The target is a LysR family transcriptional regulator from Marinomonas, possibly a single domain of it.

Target sequence: MLNTQHLMTYKALVETGSFTQTAKQLGLTQPAISQHIQKLEKELGESLLIRHGRRIELTPAGQVLLKHIDQLEVCYRDFMTSWERVAEHAH

Starting minibinder sequence: PPRENYSPDQLEAVEDAELLAADIEHVLNGGDAGGGETREEIFSPEIIRWLLSMINDLLADIPEDEEATQALRDVKAKLEALQ

Backbone model:
Amino acid sequence: MLNTQHLMTYKALVETGSFTQTAKQLGLTQPAISQHIQKLEKELGESLLIRHGRRIELTPAGQVLLKHIDQLEVCYRDFMTSWERVAEHAH
Amino acid sequence: PPRENYSPDQLEAVEDAELLAADIEHVLNGGDAGGGETREEIFSPEIIRWLLSMINDLLADIPEDEEATQALRDVKAKLEALQ
């Protein structure tokens, strides 16, 4: 099962194009970002990124993940919001 | 060489090198990696190889006499010792 924190790290990295900026944005170290990406790649069985020096390029698999990641994020947020209302009423 | 002669890419590479070396050193010294993982969980053989590749690419792009170059070489040696 894919980890939502790792998915958010992936999204941020793709949006910035920079490990440095992603580390600053998320309050993570670059080793931690690298681990999140590699855990996603291990779970999916595909490489998501290729490094060209200091730049990154998405693989075809990485493009598929990016296309669907916003939908996954919305679904997760909707569930958590709904679940908070359950918890409040259950007291 | 004086930094006033650096290309924009060289200036960016030097900054990236400084920050990468600092992040690696921080985690090597037992600092918080930023996700709750321990040093041992972060520095798997796969992650070490990946970090060494990043270090080597940065070393190719920055001047030999930069302070960041020595910082990268220091963390490189420490990572290699973990393998």

Every structure and binding outcome here is a computer prediction, not a measurement.

## Design 1: position 19

Problem: What happens on swapping leucine 19 to serine in the binder's first helix?

Solution: Computed binding goes up. Like leucine, serine rests against target Thr20, but it adds a hydrogen bond to target Gln30. Binder Asp9 also gains a salt bridge with target Arg54. This design becomes the parent, the running best on which further swaps are made and judged.

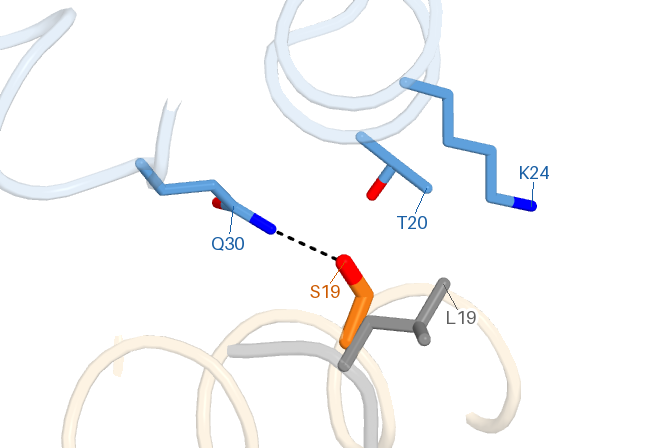
Leucine 19 to serine, with the old side chain gray, the new one orange, and target Thr20, Lys24 and Gln30 blue. Here and below, any dashes link polar atoms that lie close in one sampled model; some don't hold up in repeat predictions, and the text doesn't count them.

## Design 2: positions 33 and 42

Problem: How does the binder fare with alanine 33 to isoleucine in its loop and isoleucine 42 to arginine in its second helix?

Solution: It comes out behind in the prediction, so the parent stays. Ile33 reaches target Pro31 and Ala32 but loses a backbone hydrogen bond with Thr29. Arg42 gives up isoleucine's packing against target Pro31, Ala32 and Gln35 and finds no steady partner. Either swap could be responsible.

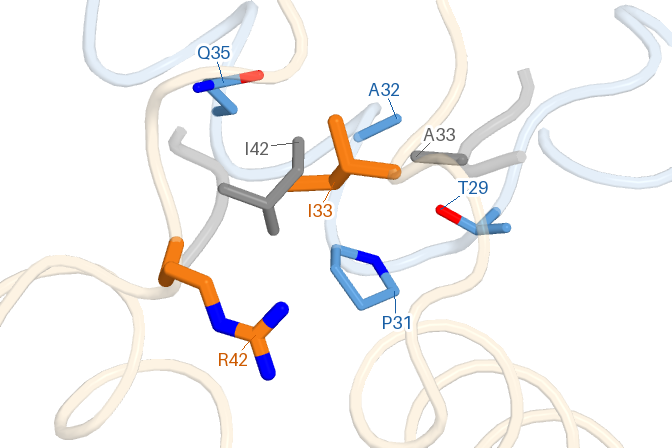
Alanine 33 to isoleucine and isoleucine 42 to arginine, near target Thr29, Pro31, Ala32 and Gln35.

## Design 3: position 19

Problem: What does serine 19 to alanine do in the first helix?

Solution: Computed binding holds level, and the parent keeps serine. Alanine still touches target Thr20 but cannot hydrogen-bond to Gln30. This suggests that serine's advantage over leucine owes more to small size than to its hydroxyl.

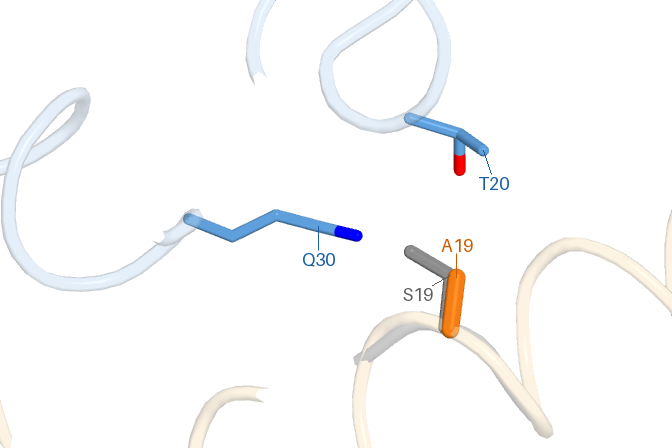
Serine 19 to alanine, beside target Thr20 and Gln30.

## Design 4: position 47

Problem: In the binder's third helix, what follows from isoleucine 47 to threonine?

Solution: The swap is predicted to be harmless, but is not kept. Packing against target Ser34, Gln35 and Gln38 gives way to hydrogen bonds with Gln38, apparently an even trade.

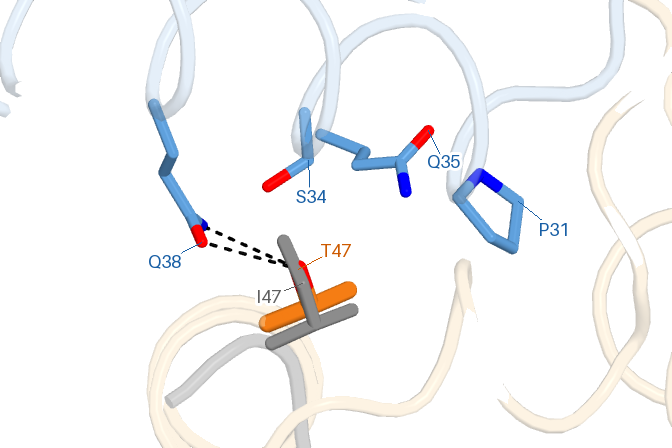
Isoleucine 47 to threonine, with target Ser34, Gln35 and Gln38.

## Design 5: position 37

Problem: What is the effect of glutamate 37 to tyrosine in the loop?

Solution: The prediction is about even, leaving the parent unchanged. The aromatic side chain keeps glutamate's contact with target Gln35, extends to His36 and Lys39, and hydrogen-bonds to His6. These extra contacts bring no evident benefit.

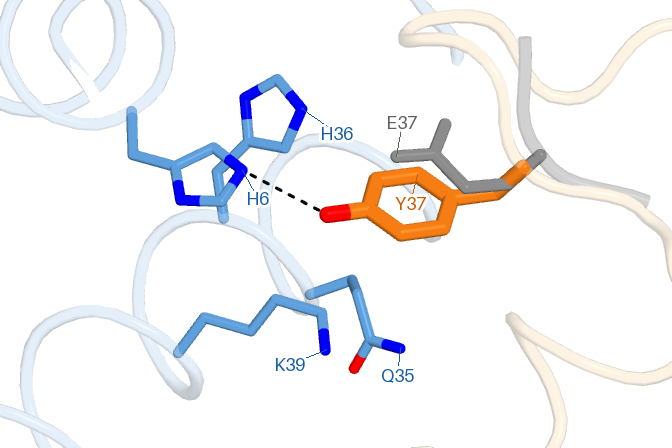
Glutamate 37 to tyrosine, among target His6, Gln35, His36 and Lys39.

## Design 6: position 23

Problem: How does aspartate 23 to serine fare in the first helix?

Solution: Computed binding hardly moves, and aspartate stays. Serine leans on target Gln30 instead of Thr29, but both side chains hydrogen-bond to the Gln30 backbone. The negative charge therefore seems dispensable.

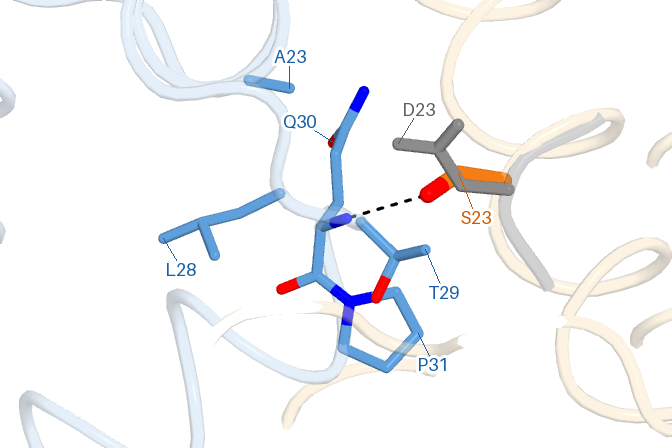
Aspartate 23 to serine, near target Thr29, Gln30 and Pro31.

## Design 7: position 50

Problem: What comes of tryptophan 50 to valine in the third helix?

Solution: The swap is predicted to be helpful and joins Ser19 in the parent. Tryptophan lies against target Phe19 and Arg51 and hydrogen-bonds to Ser34, whereas valine only grazes Ser34. Lost contacts do not explain the gain; perhaps the large ring crowds this surface.

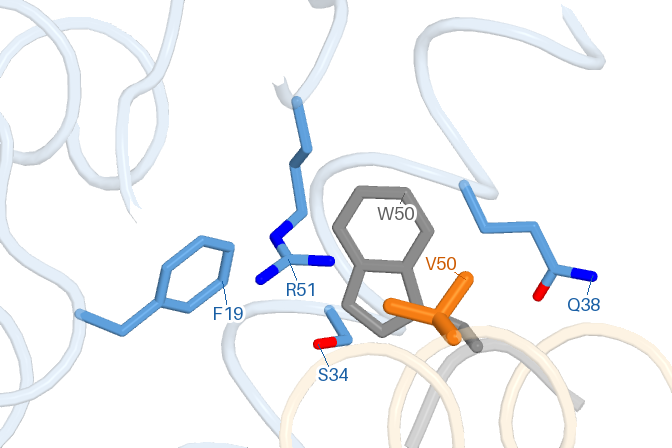
Tryptophan 50 to valine, with target Phe19, Ser34 and Arg51.

## Design 8: position 37

Problem: Back in the loop, what does glutamate 37 to valine do?

Solution: It is predicted to be harmless and is not adopted. Valine keeps contact with target Gln35 and adds Ala32, but forfeits a salt bridge to Lys39. Binder Glu41 now pairs with that lysine, which may compensate.

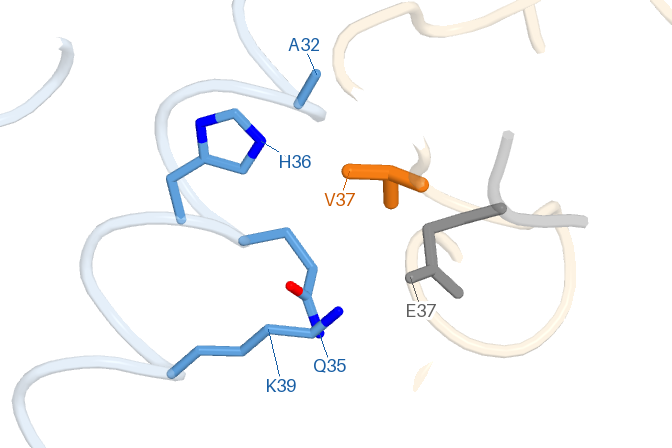
Glutamate 37 to valine, beside target Ala32, Gln35 and Lys39.

## Design 9: positions 20 and 34

Problem: What results from leucine 20 to alanine in the first helix, together with glycine 34 to isoleucine in the loop?

Solution: Computed binding goes down sharply, and neither swap is kept. Alanine loses most of leucine's packing against target Gln30. Ile34 meets target Thr29, where glycine only brushes Leu28. Lost packing, a loop less free to bend, or both could be the cause.

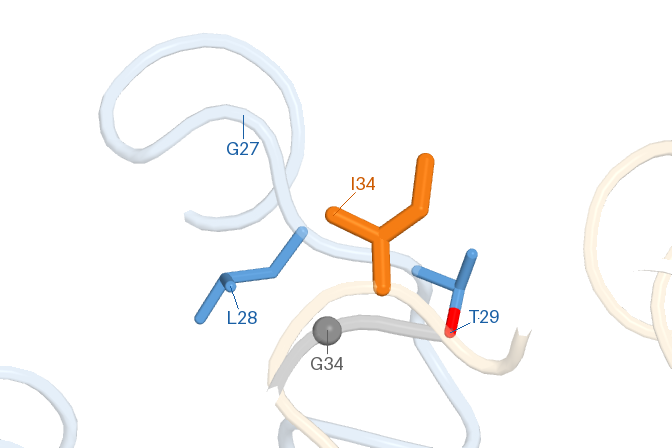
Glycine 34 to isoleucine, near target Gly27, Leu28 and Thr29.

## Design 10: position 19

Problem: How does serine 19 to glutamine affect the design?

Solution: It comes out behind in the prediction, so serine remains. Glutamine touches target Thr20 but lacks the hydrogen bond to Gln30. Alanine loses that bond without penalty, so size is the likelier explanation: both small residues do well here, and both larger ones less well.

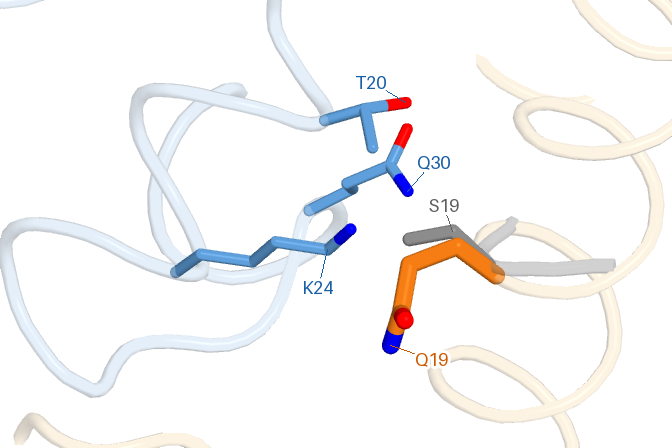
Serine 19 to glutamine, with target Thr20, Lys24 and Gln30.

## Design 11: positions 16 and 61

Problem: What happens with aspartate 16 to glutamine in the first helix and aspartate 61 to glutamine in the third?

Solution: The pair is predicted to be very harmful and is dropped. Both aspartates form salt bridges with target Arg54, and Asp16 also hydrogen-bonds to target Thr20. Gln16 scarcely reaches either partner, while Gln61 holds the arginine through a hydrogen bond and packing. Neutral amides probably replace the charges poorly, though each swap's share is unknown.

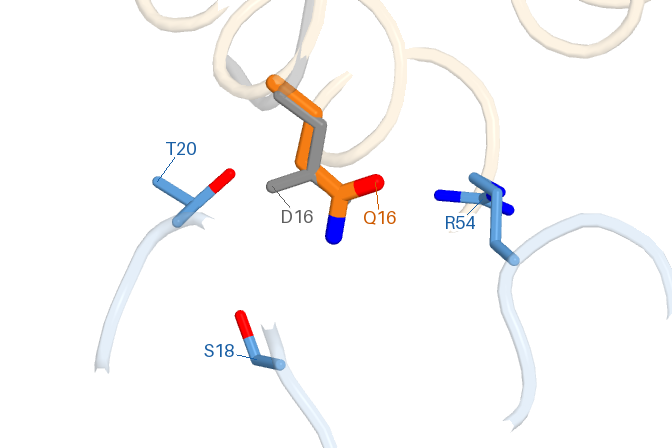
Aspartate 16 to glutamine, near target Ser18, Thr20 and Arg54.

## Design 12: positions 42 and 47

Problem: What follows from isoleucine 42 to alanine in the second helix and isoleucine 47 to asparagine in the third?

Solution: The design comes out ahead in the prediction, and both swaps enter the parent. Ala42 withdraws from target Ala32 and Gln35 and only skims Pro31. Asn47 retains isoleucine's packing against target Ser34, Gln35 and Gln38, adding hydrogen bonds to Ser34, Gln38 and the Pro31 backbone. An amide plausibly suits this polar patch, but neither swap is tested alone.

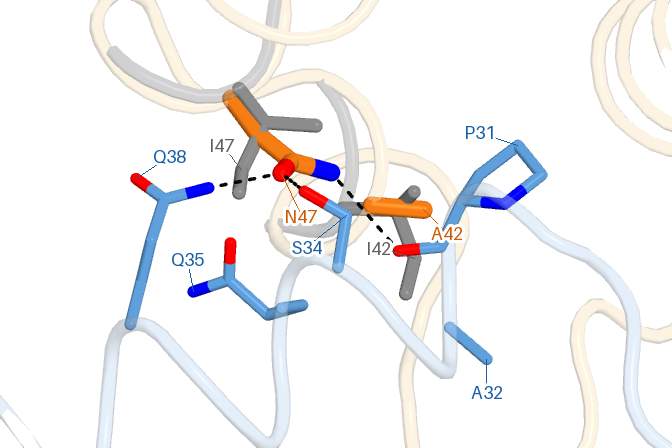
Isoleucine 42 to alanine and isoleucine 47 to asparagine, with target Pro31, Ser34, Gln35 and Gln38.

## Design 13: position 33

Problem: What does alanine 33 to leucine do in the loop?

Solution: Computed binding goes down, and alanine stays. Leucine preserves the backbone hydrogen bonds to target Thr29 and adds packing against Pro31 and Ala32. However, binder Gly35 loses its hydrogen bond to target His36, and binder Glu37 leaves target Ala32 and Gln35. The added bulk may shift the loop.

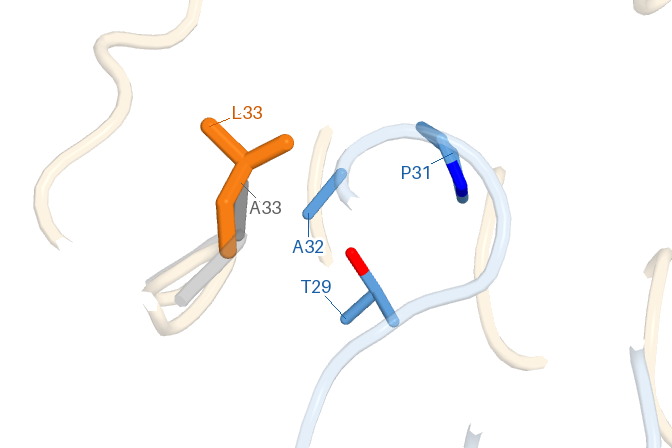
Alanine 33 to leucine, beside target Thr29, Pro31 and Ala32.

## Design 14: position 27

Problem: How does valine 27 to histidine fare in the first helix?

Solution: The swap is predicted to be harmful and is left out. Histidine keeps valine's contact with target Thr29, hydrogen-bonds to it and reaches Pro31. Meanwhile, binder Ala33 loses its backbone hydrogen bonds to that threonine, suggesting that the ring displaces the loop.

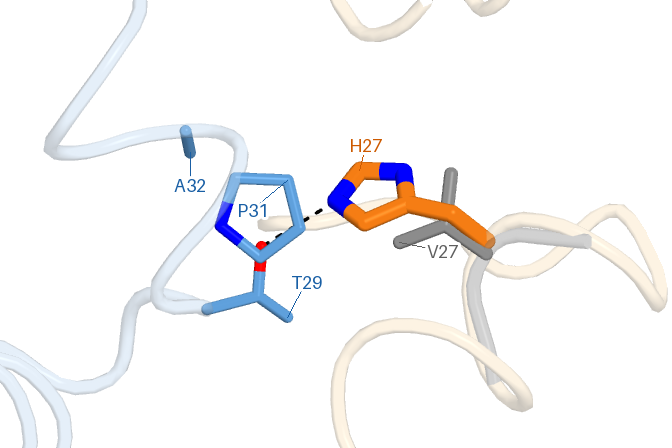
Valine 27 to histidine, near target Thr29, Pro31 and Ala32.

## Design 15: position 46

Problem: What is the effect of glutamate 46 to lysine in the third helix?

Solution: Computed binding is essentially unchanged, and the parent stands. Lysine settles against target Gln38, which glutamate hardly reaches. Neither forms a salt bridge with the target, which may be why reversing the charge matters little.

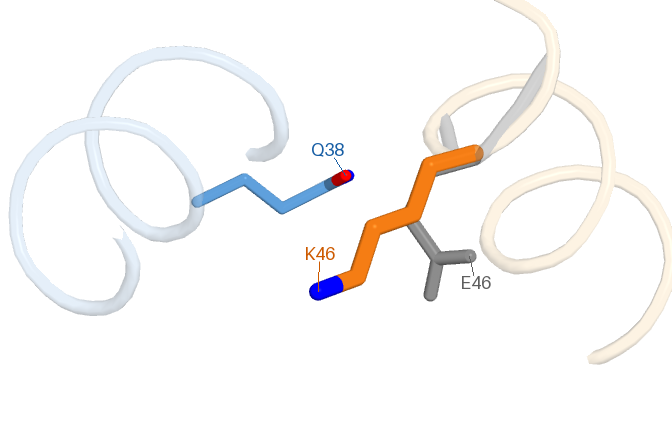
Glutamate 46 to lysine, beside target Gln38.

## Design 16: position 51

Problem: What comes of leucine 51 to phenylalanine in the third helix?

Solution: The design comes out far behind in the prediction, so leucine stays. Leucine sits against target Pro31, and phenylalanine spreads onto Gln30 and Ser34 as well. Binder Asn47 loses packing with target Gln35 and Gln38, and binder Asp9 loses its salt bridge to target Arg54. The ring may be too large for this spot.

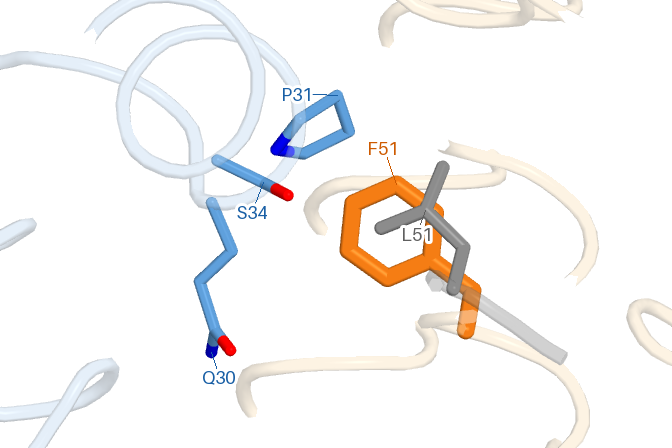
Leucine 51 to phenylalanine, with target Gln30, Pro31 and Ser34.

## What the predictions favor

Design 12 is the best overall and comes out far ahead of the start in the prediction. It carries Ser19, Ala42, Asn47 and Val50.

Its sequence: PPRENYSPDQLEAVEDAESLAADIEHVLNGGDAGGGETREEAFSPENIRVLLSMINDLLADIPEDEEATQALRDVKAKLEALQ

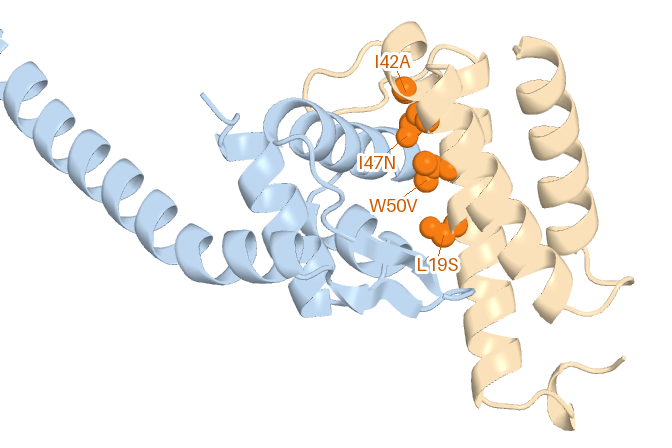
The whole final complex, with the target pale blue, the binder pale orange and side chains that differ from the start as orange spheres.

The predictions favor acidic side chains around target Arg54, supplied by binder Asp9, Asp16 and Asp61. Near target Thr20, they prefer serine or alanine at binder position 19. Along target Thr29 to Pro31, they favor the binder's moderately sized aliphatic Val27 and Leu51, with small Ala33 offering its backbone for hydrogen bonds. Binder Leu20 and Gly34, tested only together, are best retained.

Facing target Ser34, Gln35 and Gln38, the preferred binder has a hydrogen-bonding Asn47, paired with Ala42, and valine instead of tryptophan at position 50. Binder positions 23, 37 and 46 tolerate the swaps tried. The predictions argue against neutralizing positions 16 and 61 together, and against bulkier side chains at 19, 27, 33 or 51, even when they touch more of the target.